Side-chain replacements in a nanobody against DNA endonuclease V

The target was DNA endonuclease V from Kyanoviridae, possibly just one domain of it: MPLTLPILDTPINNNIIVQDDFMPDDYCDYLIHQMTDISSYFPWHWGEVLPQEHKDMPGVDITCPHVRNWQFSHVFWLYGNENSPYCHLIQPLINQINPDVLYRIKANIAPWEETQVTHGFHTDESYAGLTSVYYTNTNNGATVFRTVNEEGEYEYTEVESKRNRLVTFDNRIMHSGKTQNDAQFRVVLAINYFKHSVFFR

The starting nanobody, numbered sequentially along its chain, was: QVQLVEYGGGSVQAGGYLRLSCVASGSLYDFYSMGWYRQAPGKERELVASINFADKTNYADSVKGRFTISRDNAKNTVYLQMNSLKPEDTAVYYCAARGFSPGGETYWGQGTQVTVSS

Modelled complex:
């Protein structure tokens, strides 16, 4: 019988968990090399940072003018299935995260911006679960989180991009990307998944 | 409209050195990786050296320890320092770059001849 998930009824866990040196160093170097070396021919596809469907969601802020709304991406895993012949590259990362259900893994590569800007706030998926971001290179870009305190006020937290860092948070937490001006590119993987032990602590 | 132009080719005796330059018409900030390939007569084009946006390098086994790739973003230029040259290094050397294009294409220079005589 399919399980009825009560996740929508649970309180949002506002803890933002940061784990440095998440993978062995040689893996992180291998991964970024395979995704960006000229001889690997790794396929990157144009996409919007904030697609139209997210722009219409409640609480999404798209009013910041002059924000670049494009980047390049590669979807490794989608809807519980391999979406790419390159999934072997991310299998060690999947094993370390050890999800109960894996929804999506997507790599993003975003170009340098002279002036740092924060994109619109959004959630990645409508499903209850966890989002992790794995940072492959250190730069002054960041993931910015917007939570609501007990007084109904917005609170903001930033986690900077640091090589081999994983940040994990409740999928219902609004977040955004902050661009970088100290590196030519910012390369991250976004992982959307469910892990029972994290939700029922 | 990206153009890559190679400079610094020529003829040298074995044991000599050359420095190749590749000047981009656009900004090197547009490319996440650049490299040098070579093609000898009757052979397939092969990777010689590559460098990504974070200065991570890769070299063909045949040139390790003799060749060095580097980049100068202020001059929009990628270099190949070639030391201890051998006759088997004789080839046309091509600059290449990968960045964001609709087709995911590699950009190529026109090539520069390197000839190493014994």
């Amino acid at each position: 019988m399919p399980l009825t998930l009560p996740i929508l009824d649970t309180p949002i866990n506002n803890n933002i968990i940061v784990q440095d040196d998440f993978m062995p160093d040689d893996y992180c170097d291998y991964l970024i090399h395979q995704m960006t070396d000229i001889s690997s021919y790794f396929p990157w596809h144009w996409g919007e940072v904030l697609p139209q469907e997210h722009k219409d969601m409640p609480g999404v802020d798209i009013t910041c003018p002059h924000v670049r709304n494009w980047q390049f991406s590669h979807v490794f895993w989608l809807y519980g299935n391999e979406n790419s012949p390159y999934c072997h590259l991310i299998q060690p990362l999947i094993n370390q995260i050890n999800p109960d259900v894996l929804y999506r893994i997507k790599a993003n590569i975003a170009p340098w911006e002279e002036t740092q800007v924060t994109h619109g706030f959004h959630t990645d998926e409508s499903y209850a679960g966890l989002t992790s971001v794995y940072y492959t290179n250190t730069n002054n870009g960041a993931t910015v989180f917007r939570t609501v305190n007990e007084e109904g006020e917005y609170e903001y937290t930033e986690v900077e991009s640091k090589r081999n860092r994983l940040v994990t948070f409740d999928n219902r937490i609004m977040h955004s990307g902050k661009t970088q001006n100290d590196a030519q590119f910012r390369v991250v993987l976004a992982i959307n998944y469910f892990k029972h032990s994290v939700f029922f602590r | 409209q990206v153009q890559l132009v190679e400079y610094g080719g020529g003829s040298v005796q074995a044991g000599g050195y050359l420095r190749l330059s590749c000047v981009a018409s656009g900004s090197l900030y547009d490319f996440y990786s650049m490299g040098w390939y070579r093609q000898a007569p009757g052979k397939e084009r092969e990777l010689v050296a590559s460098i990504n946006f974070a200065d991570k390098t890769n070299y063909a086994d045949s040139v390790k320890g003799r060749f060095t790739i580097s980049r100068d973003n202020a001059k929009n230029t990628v270099y190949l320092q070639m030391n201890s040259l051998k006759p088997e290094d004789t080839a046309v050397y091509y600059c290449a770059a990968r960045g964001f294009s609709p087709g995911g294409e590699t950009y190529w220079g026109q090539g520069t001849q390197v000839t190493v005589s014994s």

Every structure and every change in binding described here was a computed prediction, not a measurement.

Variant 1. We begin with R98V and F100D in the binder's CDR3. R98 had rested on target I38 and Y41 and hydrogen-bonded to the F42 backbone, while F100 had lain against target F72, I109 and F185. With the pair in place, modelled binding dropped sharply, and no reliable complex emerged. Valine cannot make arginine's side-chain hydrogen bond, and aspartate brought a charge to a greasy patch, so either could have been responsible. The starting design remained the reference.

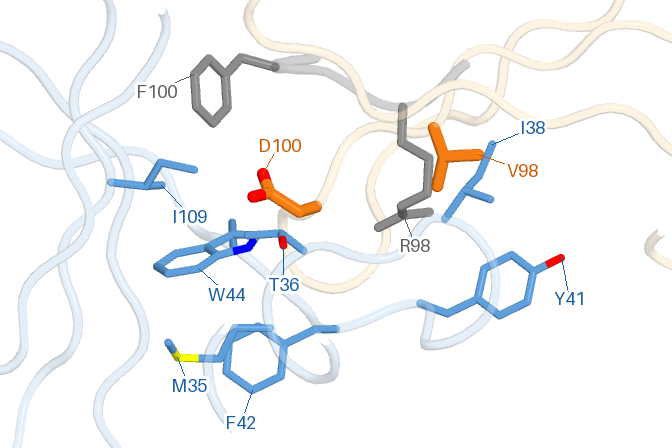
F100D and R98V laid onto the earlier pose near target I38, Y41, F42 and I109, with old side chains gray, new ones orange and target residues blue. These views use one predicted model apiece and draw its polar contacts as dashes; the text follows the consensus of the predictions, so the two can differ.

Variant 2. Next came D30Y in CDR1, where aspartate had only grazed target F185, and R98T, at the arginine spanning target I38 to F42. Much weaker binding was computed, with no dependable pose. Both variants so far had shortened R98, suggesting that its reach mattered, though neither tested it alone.

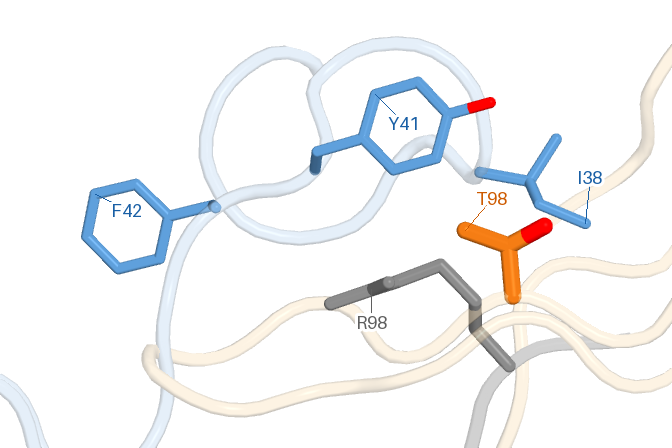
R98T laid onto the earlier pose beside target I38, Y41 and F42.

Variant 3. K56I in CDR2 was paired with S101G in CDR3. The lysine had scarcely met target H33, and the serine had just brushed target F72. Predicted binding strength was higher than for the reference. I56 now settled against H33, plausibly because a compact hydrophobic side chain suited that helix better than a flexible, charged one. G101 made no lasting contact, but its neighbor F100 gained target W44, perhaps through a freer loop. This became the reference.

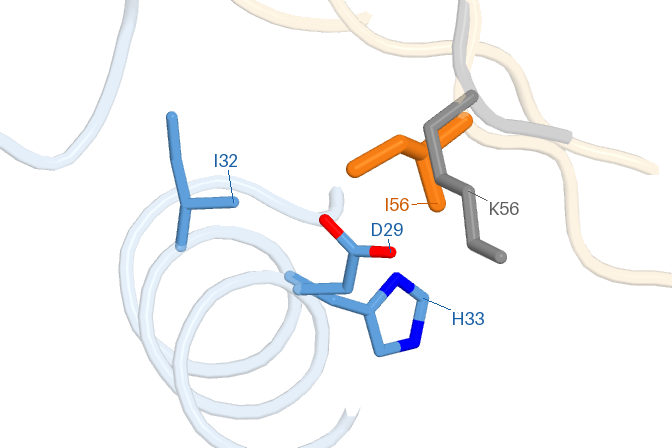
K56I beside target D29, I32 and H33.

Variant 4. The replacements here were L28H in CDR1 and F100I. The backbone of L28 had hydrogen-bonded to target Q184, and F100 had touched target W44, F72, I109 and F185. Where both were made, predicted affinity was about preserved. H28 kept the bond, which needed no particular side chain, and I100 traded W44 for target P111. That patch apparently accepted a hydrophobic residue without a ring. The reference stood.

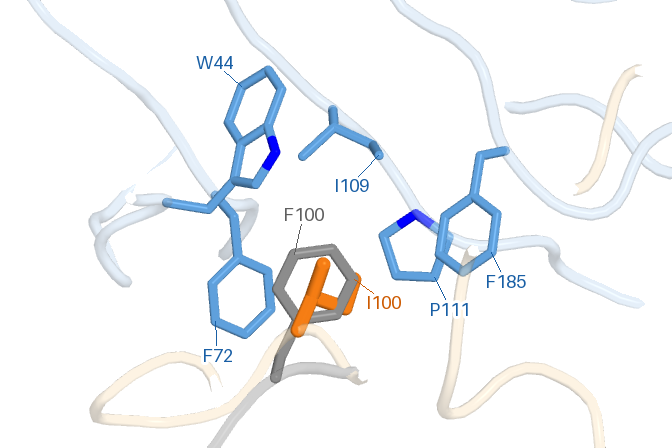
F100I among target W44, F72, I109, P111 and F185.

Variant 5. Y29T removed a CDR1 ring that had leaned on target Q184, and N52T replaced a CDR2 asparagine that had hydrogen-bonded to target T36. With these applied, binding was expected to go far down. No trustworthy pose was found, so the lost ring and the lost bond were both possible causes.

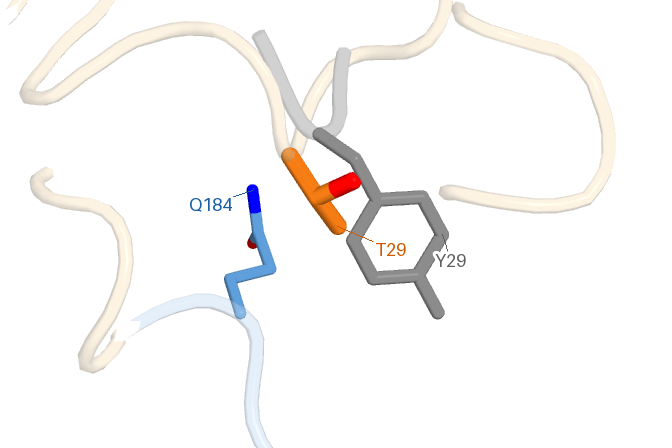
Y29T laid onto the earlier pose beside target Q184.

Variant 6. In CDR2, F53P was combined with N58Y. F53 had nestled among target I32, T36, Q184, F185 and V187, and N58 had touched target H33. For this binder, the modelled association was strongly disfavored relative to the reference. The pose shifted. Y58 still met H33, but P53 kept only F185 and a backbone bond with Q184, and CDR1 lost its bonds to Q184. Proline was probably too small to fill the space the phenyl ring had occupied.

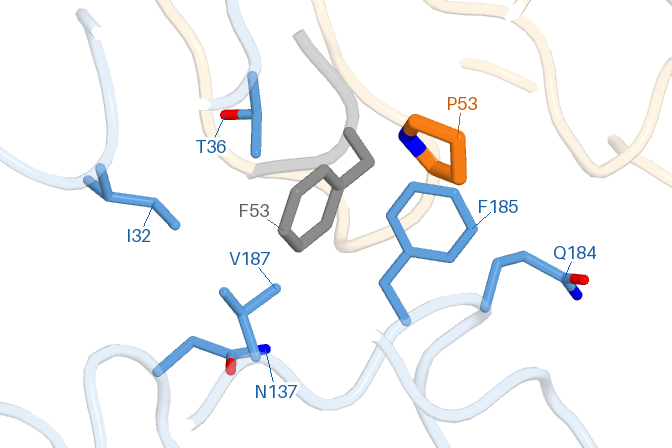
F53P among target I32, T36, Q184, F185 and V187.

Variant 7. Back in CDR1, Y29H altered the ring beside target Q184. S33Q lengthened a serine that had fitted against target D37 and I38 and hydrogen-bonded to the I38 backbone. When these were tried, binding fell steeply in the model, leaving no credible arrangement. Glutamine may have been too long for so close an approach, although histidine could also have contributed.

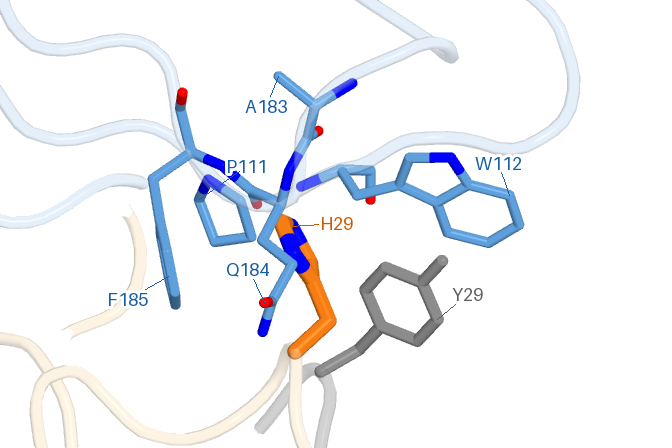
Y29H laid onto the earlier pose near target P111, W112, Q184 and F185.

Variant 8. Y29F and S33I took the hydroxyl from the same two residues, the one by target Q184 and the one bonded to target I38. The calculation gave far weaker binding. I33 touched target T36, D37 and I38 but made no hydrogen bond. F29 bonded to Q184 through its backbone, while binder L28 and F31 lost their bonds there. Extra hydrophobic contact evidently did not make up for a disturbed polar network.

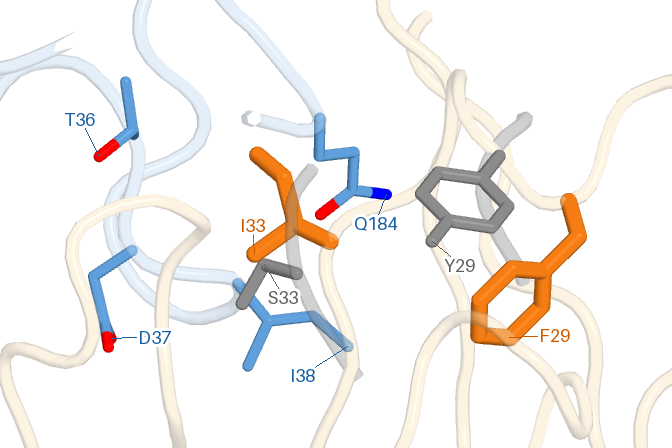
S33I and Y29F with target T36, D37, I38 and Q184.

Variant 9. Y32H changed a CDR1 tyrosine lying against target T36, W44 and F185, and A96S changed a CDR3 alanine at the fringe of target I38. Computed binding strength was far below that of the reference, and the complex could not be placed reliably. Both replacements brought polar groups near hydrophobic surfaces, which may have been the cost.

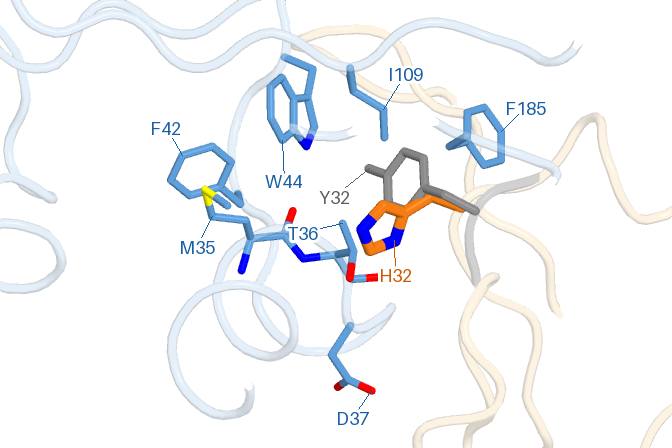
Y32H laid onto the earlier pose near target T36, W44, I109 and F185.

Variant 10. A96S, at the edge of target I38, now came with S33N, at the serine bonded to that residue's backbone. Predicted affinity slipped a long way, without a convincing pose. Asparagine can donate hydrogen bonds, so serine's small size may have mattered too, but A96S clouded that reading.

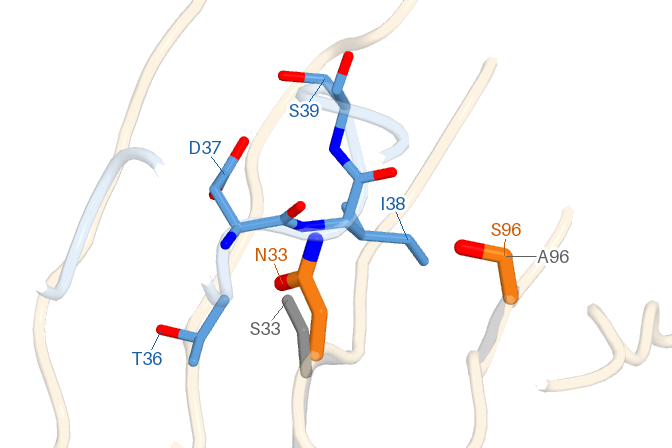
S33N and A96S laid onto the earlier pose beside target T36, D37, I38 and S39.

Variant 11. Y32I replaced the ring against target T36, W44 and F185, and I56S replaced the isoleucine on target H33. With both applied, binding was predicted to go down. I32 of the binder kept T36 and F185 and exchanged W44 for target I109, while S56 had no steady partner. Losing the hydrophobic contact at 56 was a plausible cause, though R98 also came away from target Y41.

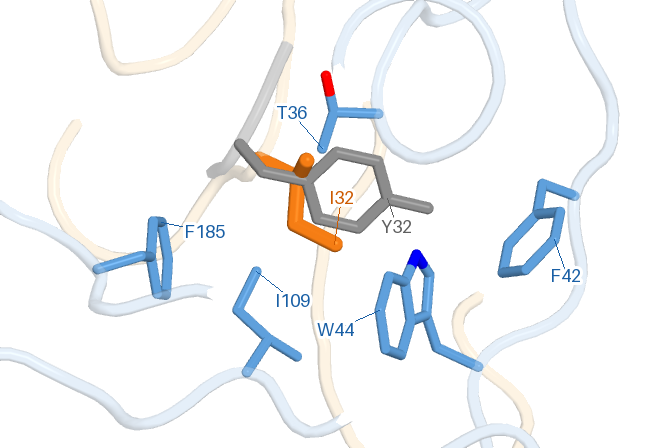
Y32I among target T36, F42, W44, I109 and F185.

Variant 12. Y32A trimmed the tyrosine at target T36, W44 and F185, while A96M enlarged the alanine bordering target I38. The predicted association was heavily disfavored, and no pose was dependable. A gap at 32 or crowding at 96 could each have explained it. Variant 3 remained the reference.

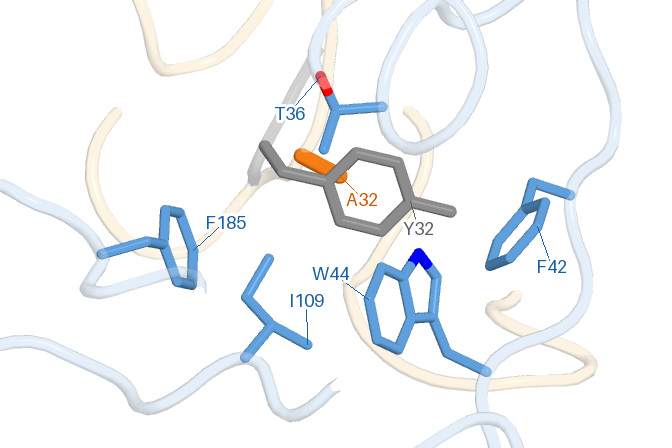
Y32A laid onto the earlier pose near target T36, W44, I109 and F185.

Variant 13. N52T, at the asparagine bonded to target T36, was joined by F100V, at the ring on target W44, F72, I109 and F185. Binding rose, according to the model. T52 gave up the bond and lay against target I32 and D37, and binder A54 and I56 also came onto I32. V100 retained F72 and F185. A closer fit of CDR2 to the helix may have been the benefit, and in hindsight Y29T looked the likelier culprit in variant 5. This became the reference.

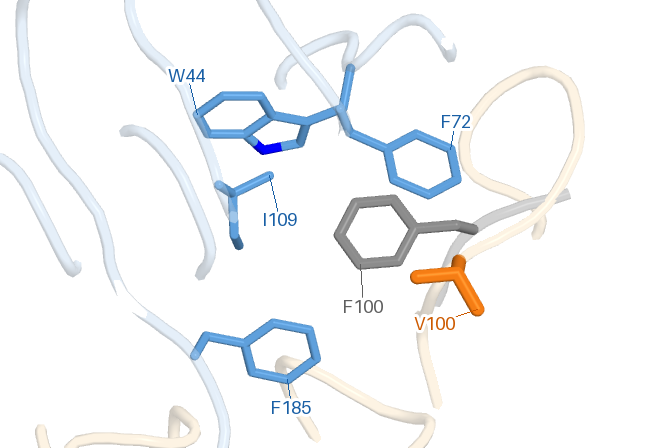
F100V among target W44, F72, I109 and F185.

Variant 14. Y32P replaced the tyrosine then touching target T36, W44, I109 and F185, and T106L replaced a CDR3 threonine on target I38. Tighter binding was computed. P32 kept T36 and F185, and L106 stayed on I38. Meanwhile, binder Y29 reached target W70 and F72, and D30 hydrogen-bonded to target Q184. Proline may have reshaped CDR1 in a way histidine, isoleucine and alanine had not, or leucine may simply have suited I38 better. Both were carried forward in the new reference.

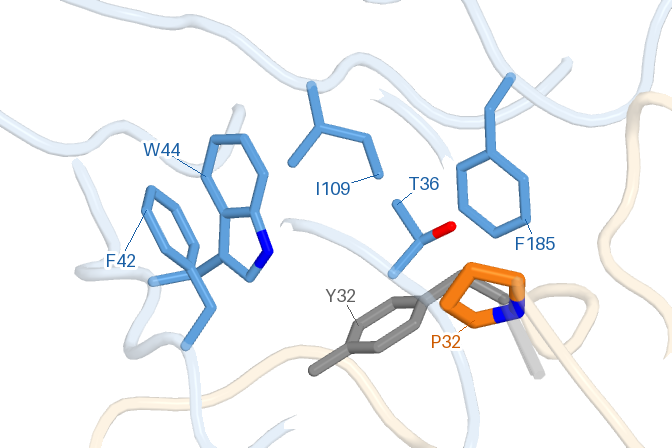
Y32P near target T36, F42, W44, I109 and F185.

Variant 15. Y29R replaced the ring now lying on target W70, F72 and P111. F53L replaced the one among target I32, T36, N137, Q184, F185 and V187. Modelled binding strength fell far short of the reference, with no reliable complex. Arginine put a charge on a hydrophobic patch, and leucine offered less surface than phenylalanine; either might have been costly.

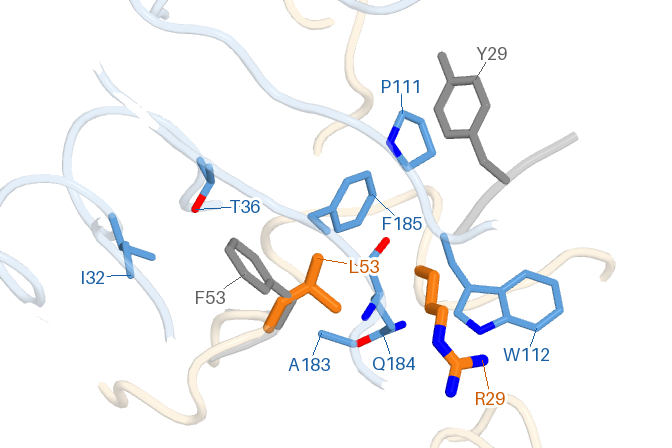
F53L and Y29R laid onto the earlier pose near target I32, T36, P111, Q184 and F185.

Variant 16. V100F and G101S restored the original CDR3 residues at those positions. V100 had touched target W44, F72 and F185, and G101 had formed a backbone hydrogen bond with W44. Predicted affinity was roughly preserved. F100 added target I109, S101 lost the bond, and binder Y29 moved from target W70 and F72 to W112 and Q184. Gains and losses may have cancelled, and the reference was kept.

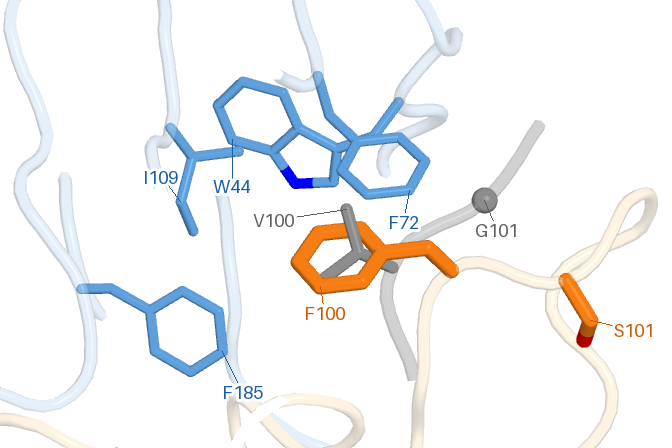
V100F and G101S beside target W44, F72, I109 and F185.

The best design was therefore variant 14, carrying Y32P, N52T, K56I, F100V, S101G and T106L. It had a confidently modelled interface and was predicted to bind far better than the start: QVQLVEYGGGSVQAGGYLRLSCVASGSLYDFPSMGWYRQAPGKERELVASITFADITNYADSVKGRFTISRDNAKNTVYLQMNSLKPEDTAVYYCAARGVGPGGELYWGQGTQVTVSS

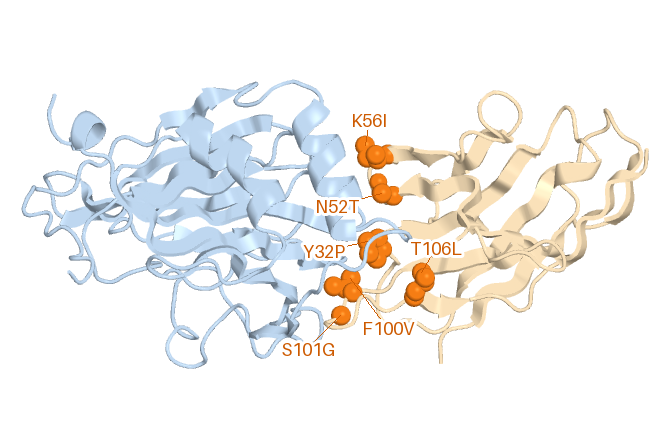
The whole final complex, with the target pale blue, the binder pale orange and side chains that differ from the start as orange spheres.

So what did this target want? Replacements always came in pairs, so the lessons for single positions are inferences. The predictions favored hydrophobic cover: binder F53 between target I32 and F185, Y29 on target W70, F72 and P111, and valine, isoleucine or phenylalanine at 100 against target F72 and F185. They also favored T52 and I56 along the helix at target I32, and proline at binder position 32 together with leucine at 106, the latter on target I38.

Around those contacts, the favored designs kept well-placed hydrogen bonds: a small S33 at target D37 and I38, a long R98 reaching the target backbone at S40 and F42, and S50 and R71 meeting target D37 and Q184, respectively. The predictions argued against enlarging S33 or A96, shortening R98, replacing Y29 or F53, and putting a charge at position 100.